Student: The target is bacterial single-stranded DNA-binding protein: MSLAKAIVTGTVYRNPEKRFTSSNIAIYSLTLNIGENDEILVRVISKRKALEGILDKVRQGDKILVGGRLQVATSKYLDGSDKRFYEIDASNVELIQSNGANPENITEIEVEQPSMSESSEVDDDEIPF

The starting minibinder is: GPLSYFKVVEGPSEKELRKIKKEVRKAFPSPVLDEFFEELIEEAKENEEKGSSSKFVVIIYFFNQ

A model of the two together, with the target as the first chain:
């Protein structure tokens, strides 16, 4: 097995999609155009809870940096079938430039939320792929 | 110019990764990138210690303005 790591910057091709597994795990998926003159589209996926905040803010046209593992995936929720394709399983995302949107990116203050989920159900979740 | 930065490194050593990190930081200084490179460097050090022939490829692709 070979292991590849990738760091790319690009423009978000369209708004990210957010889906949930049967175990209620959020999966973000987006397409990133890393090309300058010709379109070079790379798929980015994330199941990491730590990235949800920034991925909820990302919109089409934003310029972002993505770092993560480059892998081959076969997915059923992407064109439905056993199509193989390259994607980045993101471990790091940074918004470089927000394009045209300014409403909610006010503060990324990590307030201590008094949510009572210290003992909340742990996810047992895995997408069944 | 506005050329994209593109680099593919197969089986990188710690020294190669530090050189690439330095080049990348000139184009885009970011603590997030620093963390990412530290992880890669640790992985490269482990591979060197084990004498591993595993493929470990780093692909870096930026827009430059």
């Amino acid at each position: 097995m070979s292991l590849a790591k990738a760091i790319v910057t690009g423009t978000v091709y369209r708004n990210p999609e957010k889906r949930f597994t049967s175990s209620n795990i959020a999966i973000y998926s987006l397409t990133l155009n890393i090309g300058e003159n010709d379109e070079i589209l790379v798929r980015v996926i994330s199941k990491r809870k730590a990235l949800e905040g920034i991925l909820d803010k990302v919109r089409q046209g934003d310029k972002i940096l993505v770092g993560g593992r480059l892998q081959v995936a076969t997915s059923k929720y992407l064109d439905g079938s056993d199509k193989r394709f390259y994607e980045i399983d993101a471990s790091n995302v940074e918004l470089i430039q927000s394009n045209g949107a300014n409403p909610e990116n006010i503060t990324e203050i990590e307030v201590e939320q008094p949510s009572m989920s210290e003992s909340s159900e742990v996810d047992d979740d895995e997408i069944p792929f | 110019g506005p050329l994209s930065y593109f680099k593919v490194v197969e089986g990188p050593s710690e020294k190669e990764l530090r050189k690439i990190k330095k080049e990348v930081r000139k184009a885009f200084p970011s603590p997030v990138l620093d963390e990412f490179f530290e992880e890669l460097i640790e992985e490269a050090k482990e591979n060197e210690e084990k004498g591993s022939s595993s493929k470990f490829v780093v692909i870096i692709y930026f827009f430059n303005q």

Tutor: Every structure and binding effect discussed here is predicted rather than measured.

Student: What happens with p.Lys55Glu, p.Val58Asp and p.Ile59Phe in the binder?

Tutor: The predicted effect is neutral. The starting binder cannot be placed reliably on the target. In the mutant, loop residue Glu55 and second-strand Asp58 graze the target's N-terminal residues, and neighbouring Phe59 rests against target Lys5. These contacts bring no evident advantage, so the start remains the working design.

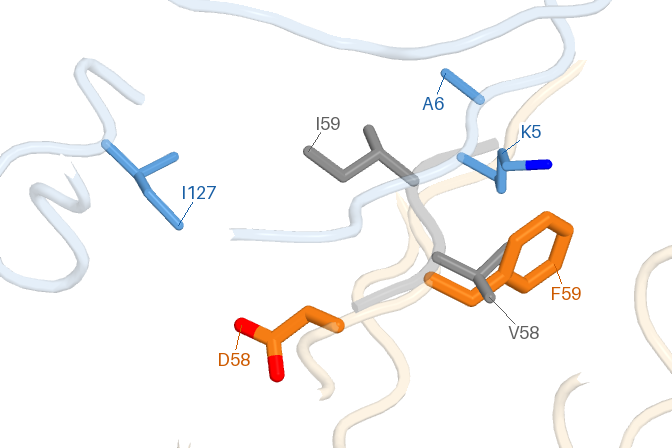
Changes p.Ile59Phe and p.Val58Asp near target Lys5, Ala6 and Ile127, with the old binder overlaid on the new pose; old side chains are gray, new ones orange and target residues blue. Only one of the repeated predictions is pictured each time, with dashes for its possible hydrogen bonds; the text goes by what most predictions agree on, which may be fewer bonds.

Student: What about p.Val32Asp, p.Leu40Arg and p.Ile59Leu?

Tutor: This mutant is expected to be a weaker binder. Charges replace hydrophobic side chains in the binder's second helix, alongside a conservative strand change. Neither version docks convincingly, so contacts cannot explain the loss.

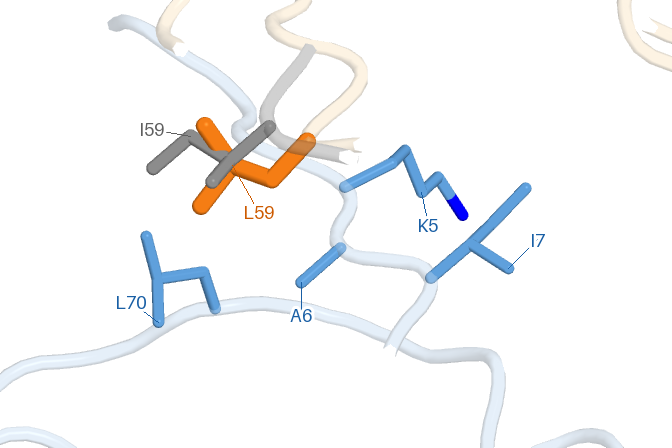
Change p.Ile59Leu with target Lys5, Ala6, Ile7 and Leu70.

Student: And p.Pro2Lys alone?

Tutor: Predicted binding is about the same. A flexible, charged residue replaces proline in the binder's N-terminal loop, and the placement stays uncertain.

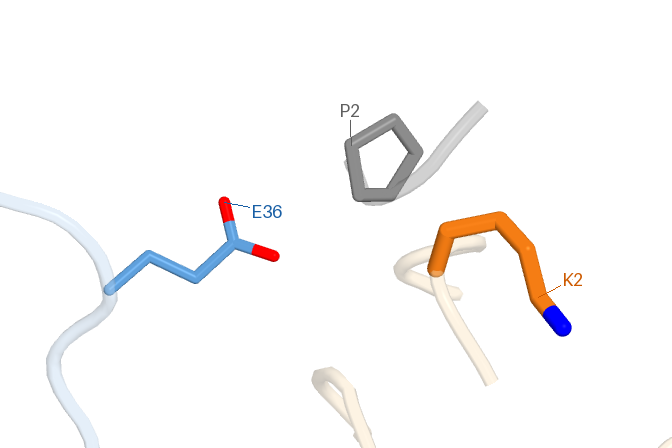
Change p.Pro2Lys with target Glu36.

Student: How does p.Phe36Asn fare?

Tutor: Its predicted effect is negative. The binder's second helix trades an aromatic ring for a small amide. Losing hydrophobic surface may matter, but there is no dependable interface to confirm that.

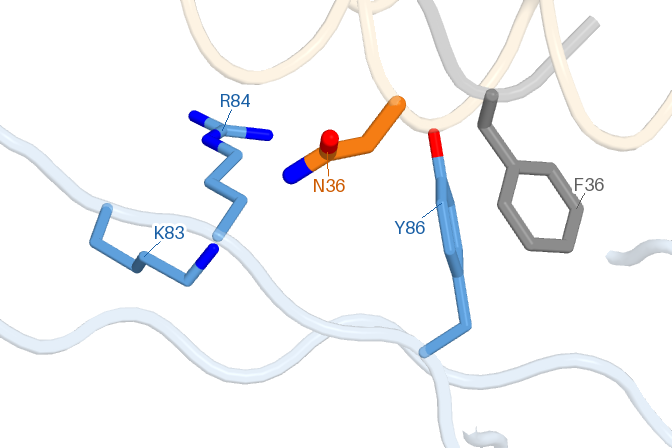
Change p.Phe36Asn with target Lys83, Arg84 and Tyr86, the old binder overlaid on the new pose.

Student: What do p.Val57Ile, p.Phe63Tyr and p.Gln65Asn do?

Tutor: Together they leave predicted binding essentially unchanged. These conservative changes in the binder's second strand and tail do not settle how it docks, and the start is still the working design.

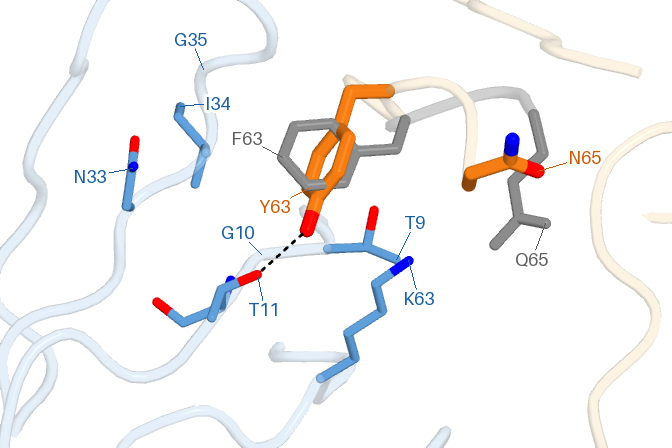
Changes p.Phe63Tyr and p.Gln65Asn with target Thr9 to Thr11, Asn33 to Gly35, and Lys63.

Student: How about p.Leu33Tyr, p.Phe37Tyr and p.Phe63Met?

Tutor: The result is expected to be a weaker binder. The second helix gains tyrosines and the second strand loses a ring, but with docking unresolved before and after, the cause is unclear.

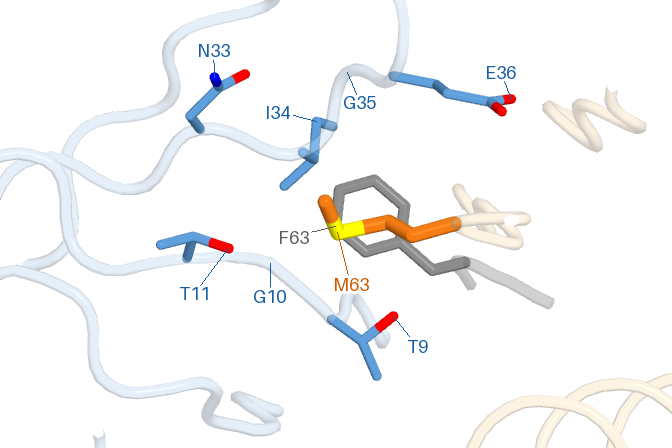
Change p.Phe63Met with target Thr9 to Thr11 and Asn33 to Glu36.

Student: And p.Leu33Ile, p.Phe56Leu and p.Phe63Tyr?

Tutor: The predicted effect is strongly positive, and this becomes the working design. The binder now adopts a well-defined position. Its helical Ile33 sits against target Ile7, while on its second strand Leu56 meets target Leu3, and Tyr63 lies against target Glu36 and makes a backbone hydrogen bond to target Thr9.

The aliphatic side chains plausibly suit their hydrophobic partners, but no single change can take the credit. Indeed, p.Phe63Tyr also appears in an earlier, neutral mutant.

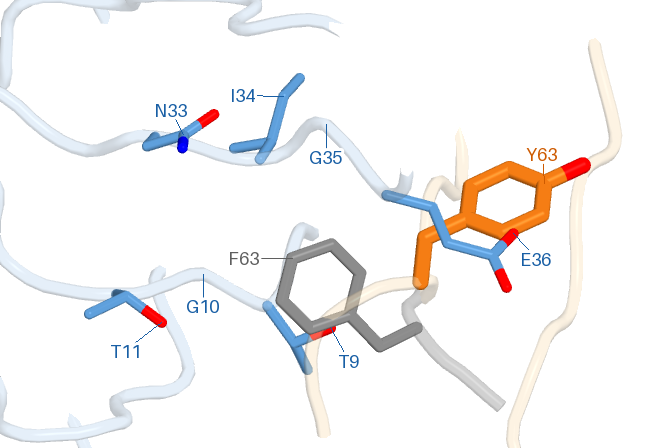
Change p.Phe63Tyr with target Thr9 to Thr11 and Asn33 to Glu36.

Student: From there, what follows from p.Phe28Leu, p.Ile59Phe and p.Tyr63Trp?

Tutor: A much weaker binder is expected. Binder loop residue 28 keeps target Leu65 but loses Glu94 and Ile96. Strand residue 59 retains backbone pairing with target Ile7, but no longer pairs with Lys5 or contacts Ala6. Binder Trp63 gives up the tyrosine's contacts and only brushes target Lys63, while binder Phe62 loses packing too. Larger rings may disturb the strand pairing, though the changes are not separated.

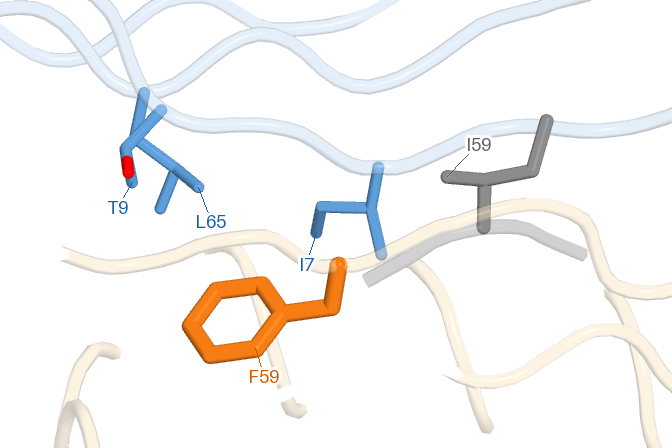
Change p.Ile59Phe with target Ile7, Thr9 and Leu65, the old binder overlaid on the new pose.

Student: What does p.Phe62Leu do?

Tutor: This mutant is expected to be a much stronger binder and becomes the working design. On the binder's strand, leucine keeps the ring's contacts with target Ile7, Val8 and Thr9 but not Leu65, which binder Ile33 now reaches. The smaller side chain may let helix and strand fit the target better together. Binder Phe28 also leaves target Leu65, Glu94 and Ile96, so those contacts appear dispensable here.

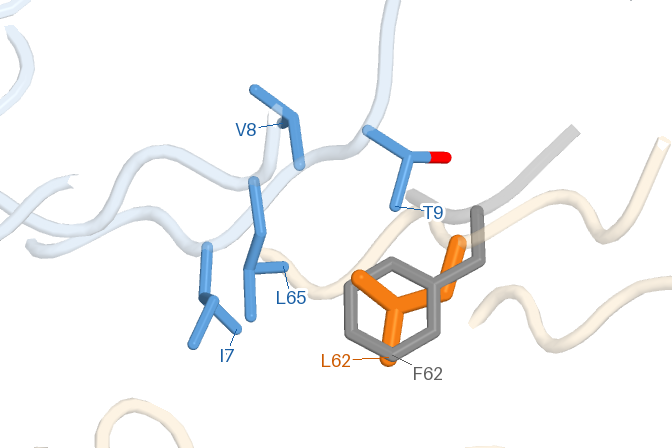
Change p.Phe62Leu with target Ile7, Val8, Thr9 and Leu65.

Student: What about p.Ser54Glu?

Tutor: The predicted effect is neutral, so serine stays. This binder loop position has no consistent target contact as serine, and glutamate only skims target Met1 and Leu3. Binder Lys55 gains backbone pairing with target Met1, without apparent benefit.

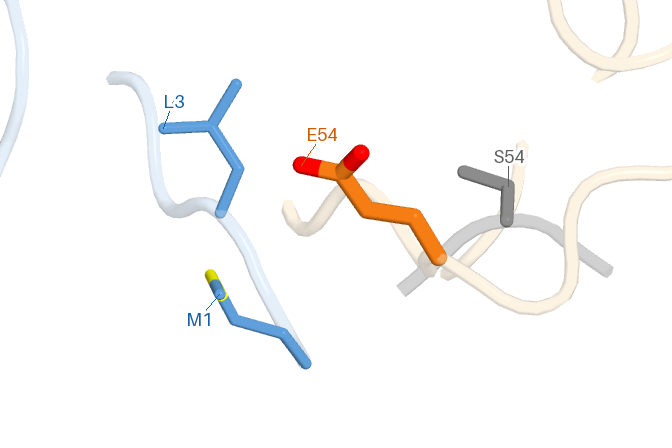
Change p.Ser54Glu with target Met1 and Leu3, the old binder overlaid on the new pose.

Student: And p.Ile33Arg, p.Glu35Arg and p.Val58Ile?

Tutor: Their predicted effect is strongly negative. In the binder's helix, Arg33 still meets target Ile7 but loses Leu65, and Arg35 lacks the glutamate's hydrogen bond to target Asn92. Strand residue 58 hardly reaches target Lys5 either way. A charge on the hydrophobic patch and the missing hydrogen bond are both plausible causes, but neither is isolated.

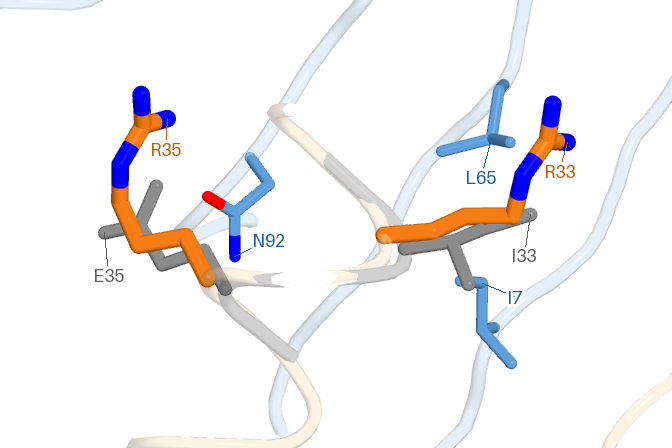
Changes p.Ile33Arg and p.Glu35Arg with target Ile7, Leu65 and Asn92.

Student: How does p.Leu56Val compare?

Tutor: It is expected to bind about as well, and the working design keeps leucine. The shorter strand side chain only grazes target Leu3 and Lys5, where leucine nestles against them. Binder Lys55 loses backbone pairing with target Leu3, while binder Tyr63 gains packing and a backbone hydrogen bond with target Lys63, perhaps compensating.

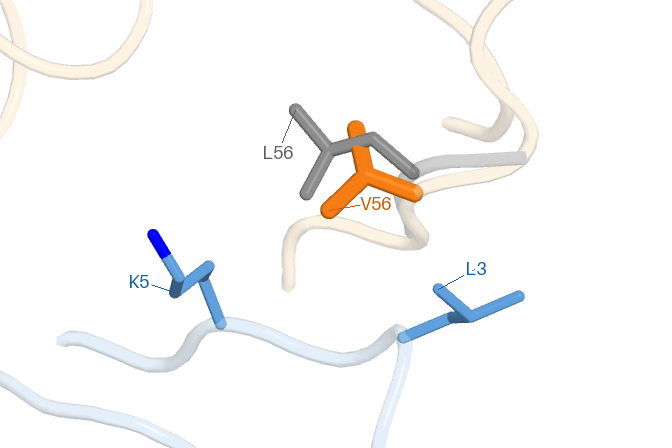
Change p.Leu56Val with target Leu3 and Lys5.

Student: What happens with p.Ile59Trp?

Tutor: The predicted effect is negative. Tryptophan preserves the strand's backbone pairing with target Lys5 and Ile7 and its contact with Ala6, and also reaches Leu70 and Tyr86. Binder Tyr61 gains target Val8, but binder Leu56 loses target Lys5. The contacts do not readily explain the decline; accommodating the bulky ring may cost more than its packing returns.

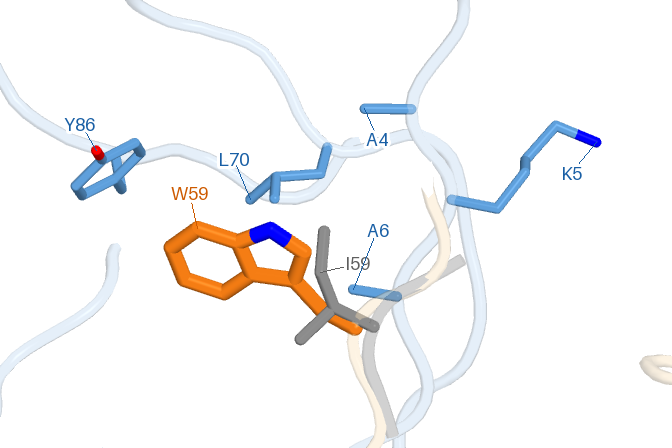
Change p.Ile59Trp with target Ala4, Lys5, Ala6, Leu70 and Tyr86.

Student: And p.Val32Asn?

Tutor: That mutant is expected to be a far weaker binder. The helical valine lies against target Leu65, Asn92 and Glu94. Asparagine hydrogen-bonds to Asn92 and Glu94 but keeps close packing only with Asn92. Elsewhere, binder Phe36 gains target Gly67 and binder Leu56 loses target Lys5. An amide must shed water to form such bonds, so they probably fail to repay the lost hydrophobic contact.

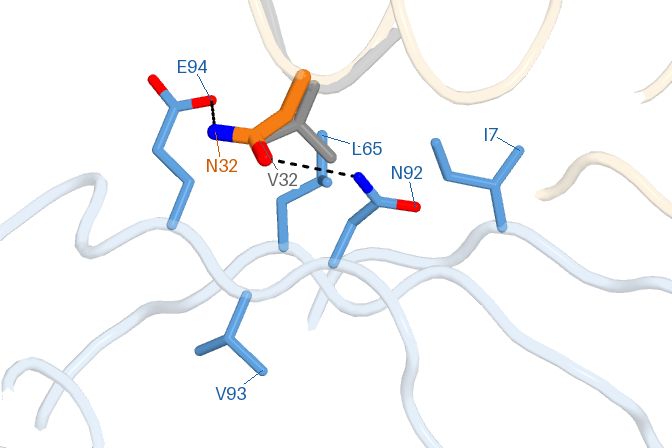
Change p.Val32Asn with target Ile7, Leu65, Asn92, Val93 and Glu94.

Student: What is the effect of p.Phe36Tyr?

Tutor: It is predicted to be negative. From the binder's helix, phenylalanine covers target Lys5, Ala6 and Ile7. Tyrosine leaves Lys5, extends to target Gly67, Gly68 and Asn92, and hydrogen-bonds to the backbone of Ala6 and Gly68. Meanwhile binder Val32 loses target Leu65, and binder Glu35 loses its hydrogen bond to target Asn92. Making room for the hydroxyl may shift the helix at its neighbours' expense.

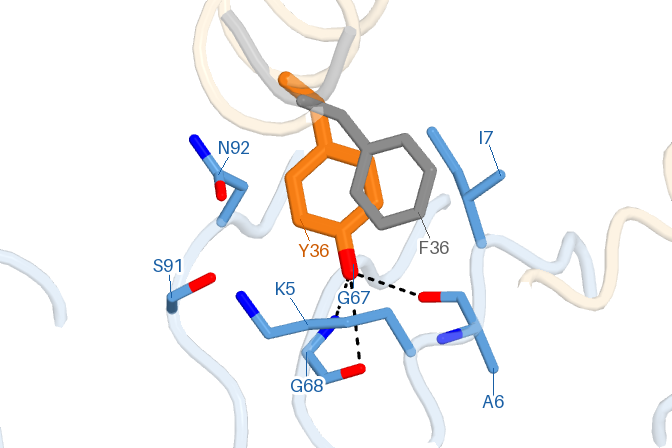
Change p.Phe36Tyr with target Lys5 to Ile7, Gly67, Gly68, Ser91 and Asn92.

Student: How about p.Tyr61Lys?

Tutor: No real change in binding is predicted, so tyrosine stays. Either residue pairs through its backbone with target Ile7 and Thr9 and leans on Ile34. Lysine adds a hydrogen bond to that isoleucine's backbone, and binder Tyr63 picks up target Gly10. This strand position may depend more on its backbone than on a ring.

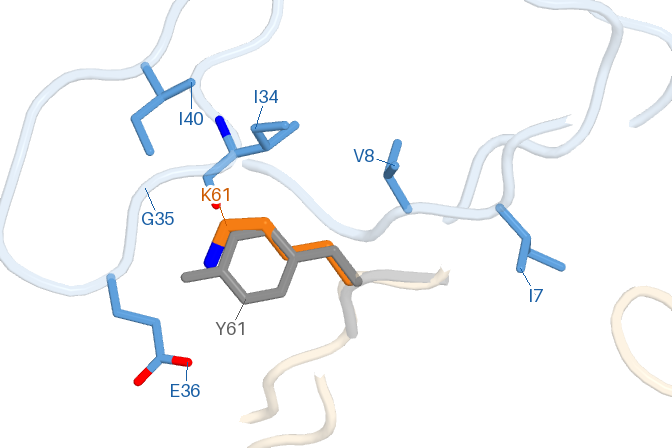
Change p.Tyr61Lys with target Ile7, Val8, Ile34 to Glu36, and Ile40.

Student: What do p.Phe36Ser, p.Glu43Lys and p.Leu56Phe do together?

Tutor: A large negative effect is predicted, and the binder no longer has a reliable placement. Its helix loses the ring covering target Lys5 to Ile7, and a like charge replaces the glutamate that forms a salt bridge with target Lys5. On its strand, phenylalanine returns in place of the leucine against target Leu3 and Lys5. Any of these could contribute.

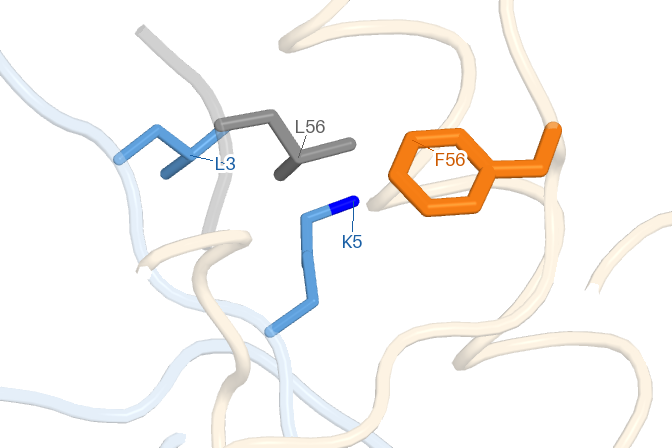
Change p.Leu56Phe with target Leu3 and Lys5, the mutant overlaid on the earlier design's pose.

Student: And p.Leu62His?

Tutor: This is expected to be a much weaker binder. Leucine fits against target Ile7, Val8 and Thr9, whereas with histidine the docking becomes uncertain. Since phenylalanine also fares far worse than leucine, this strand position seems to prefer an aliphatic side chain to a ring, polar or not.

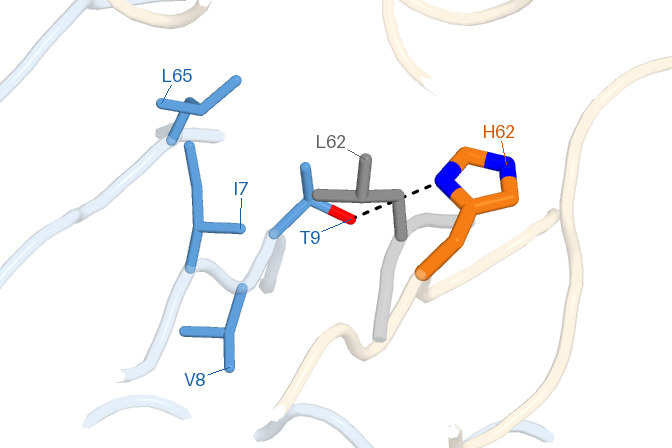
Change p.Leu62His with target Ile7, Val8, Thr9 and Leu65.

Student: Which design comes out best overall?

Tutor: The one carrying p.Leu33Ile, p.Phe56Leu, p.Phe62Leu and p.Phe63Tyr. It has a confidently modelled interface and is expected to be a much stronger binder than the start.

Its sequence is: GPLSYFKVVEGPSEKELRKIKKEVRKAFPSPVIDEFFEELIEEAKENEEKGSSSKLVVIIYLYNQ

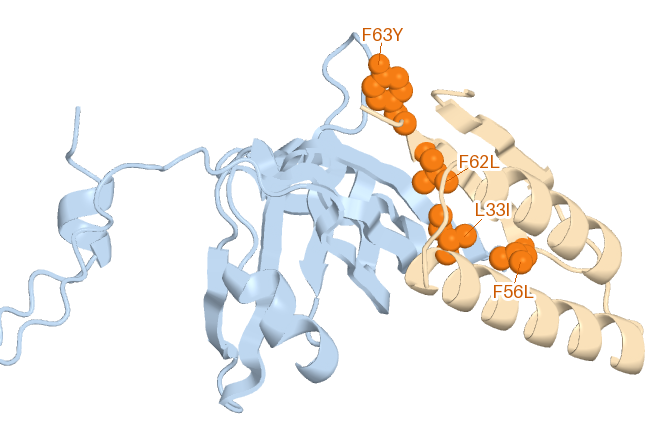
The whole final complex, with the target pale blue, the binder pale orange and side chains that differ from the start as orange spheres.

Student: What does this target want from a binder?

Tutor: The predictions favor a strand that pairs with the target's N-terminal strand, with a helix packed alongside. The backbones of binder Lys55, Val57, Ile59, Tyr61 and Tyr63 hydrogen-bond along target Leu3 to Thr9. On the binder's strand, leucine is clearly preferred at 62 and isoleucine beats tryptophan at 59, while 56 accepts leucine or valine and 61 accepts tyrosine or lysine.

On the helix, the favored design covers target Lys5 to Ile7 and Leu65 with hydrophobic Val32, Ile33, Phe36 and Leu40. Around them, binder Ser30, Glu35 and Glu43 make polar contacts with target Glu94, Asn92 and Lys5 respectively, though their individual value is untested.

The predictions argue against polar replacements at binder positions 32 and 36, rings at 62, excess bulk at 59 and, less certainly, positive charges at 33, 35 and 43. They favor a snug hydrophobic fit beside the paired strands over simply adding contacts or hydrogen bonds.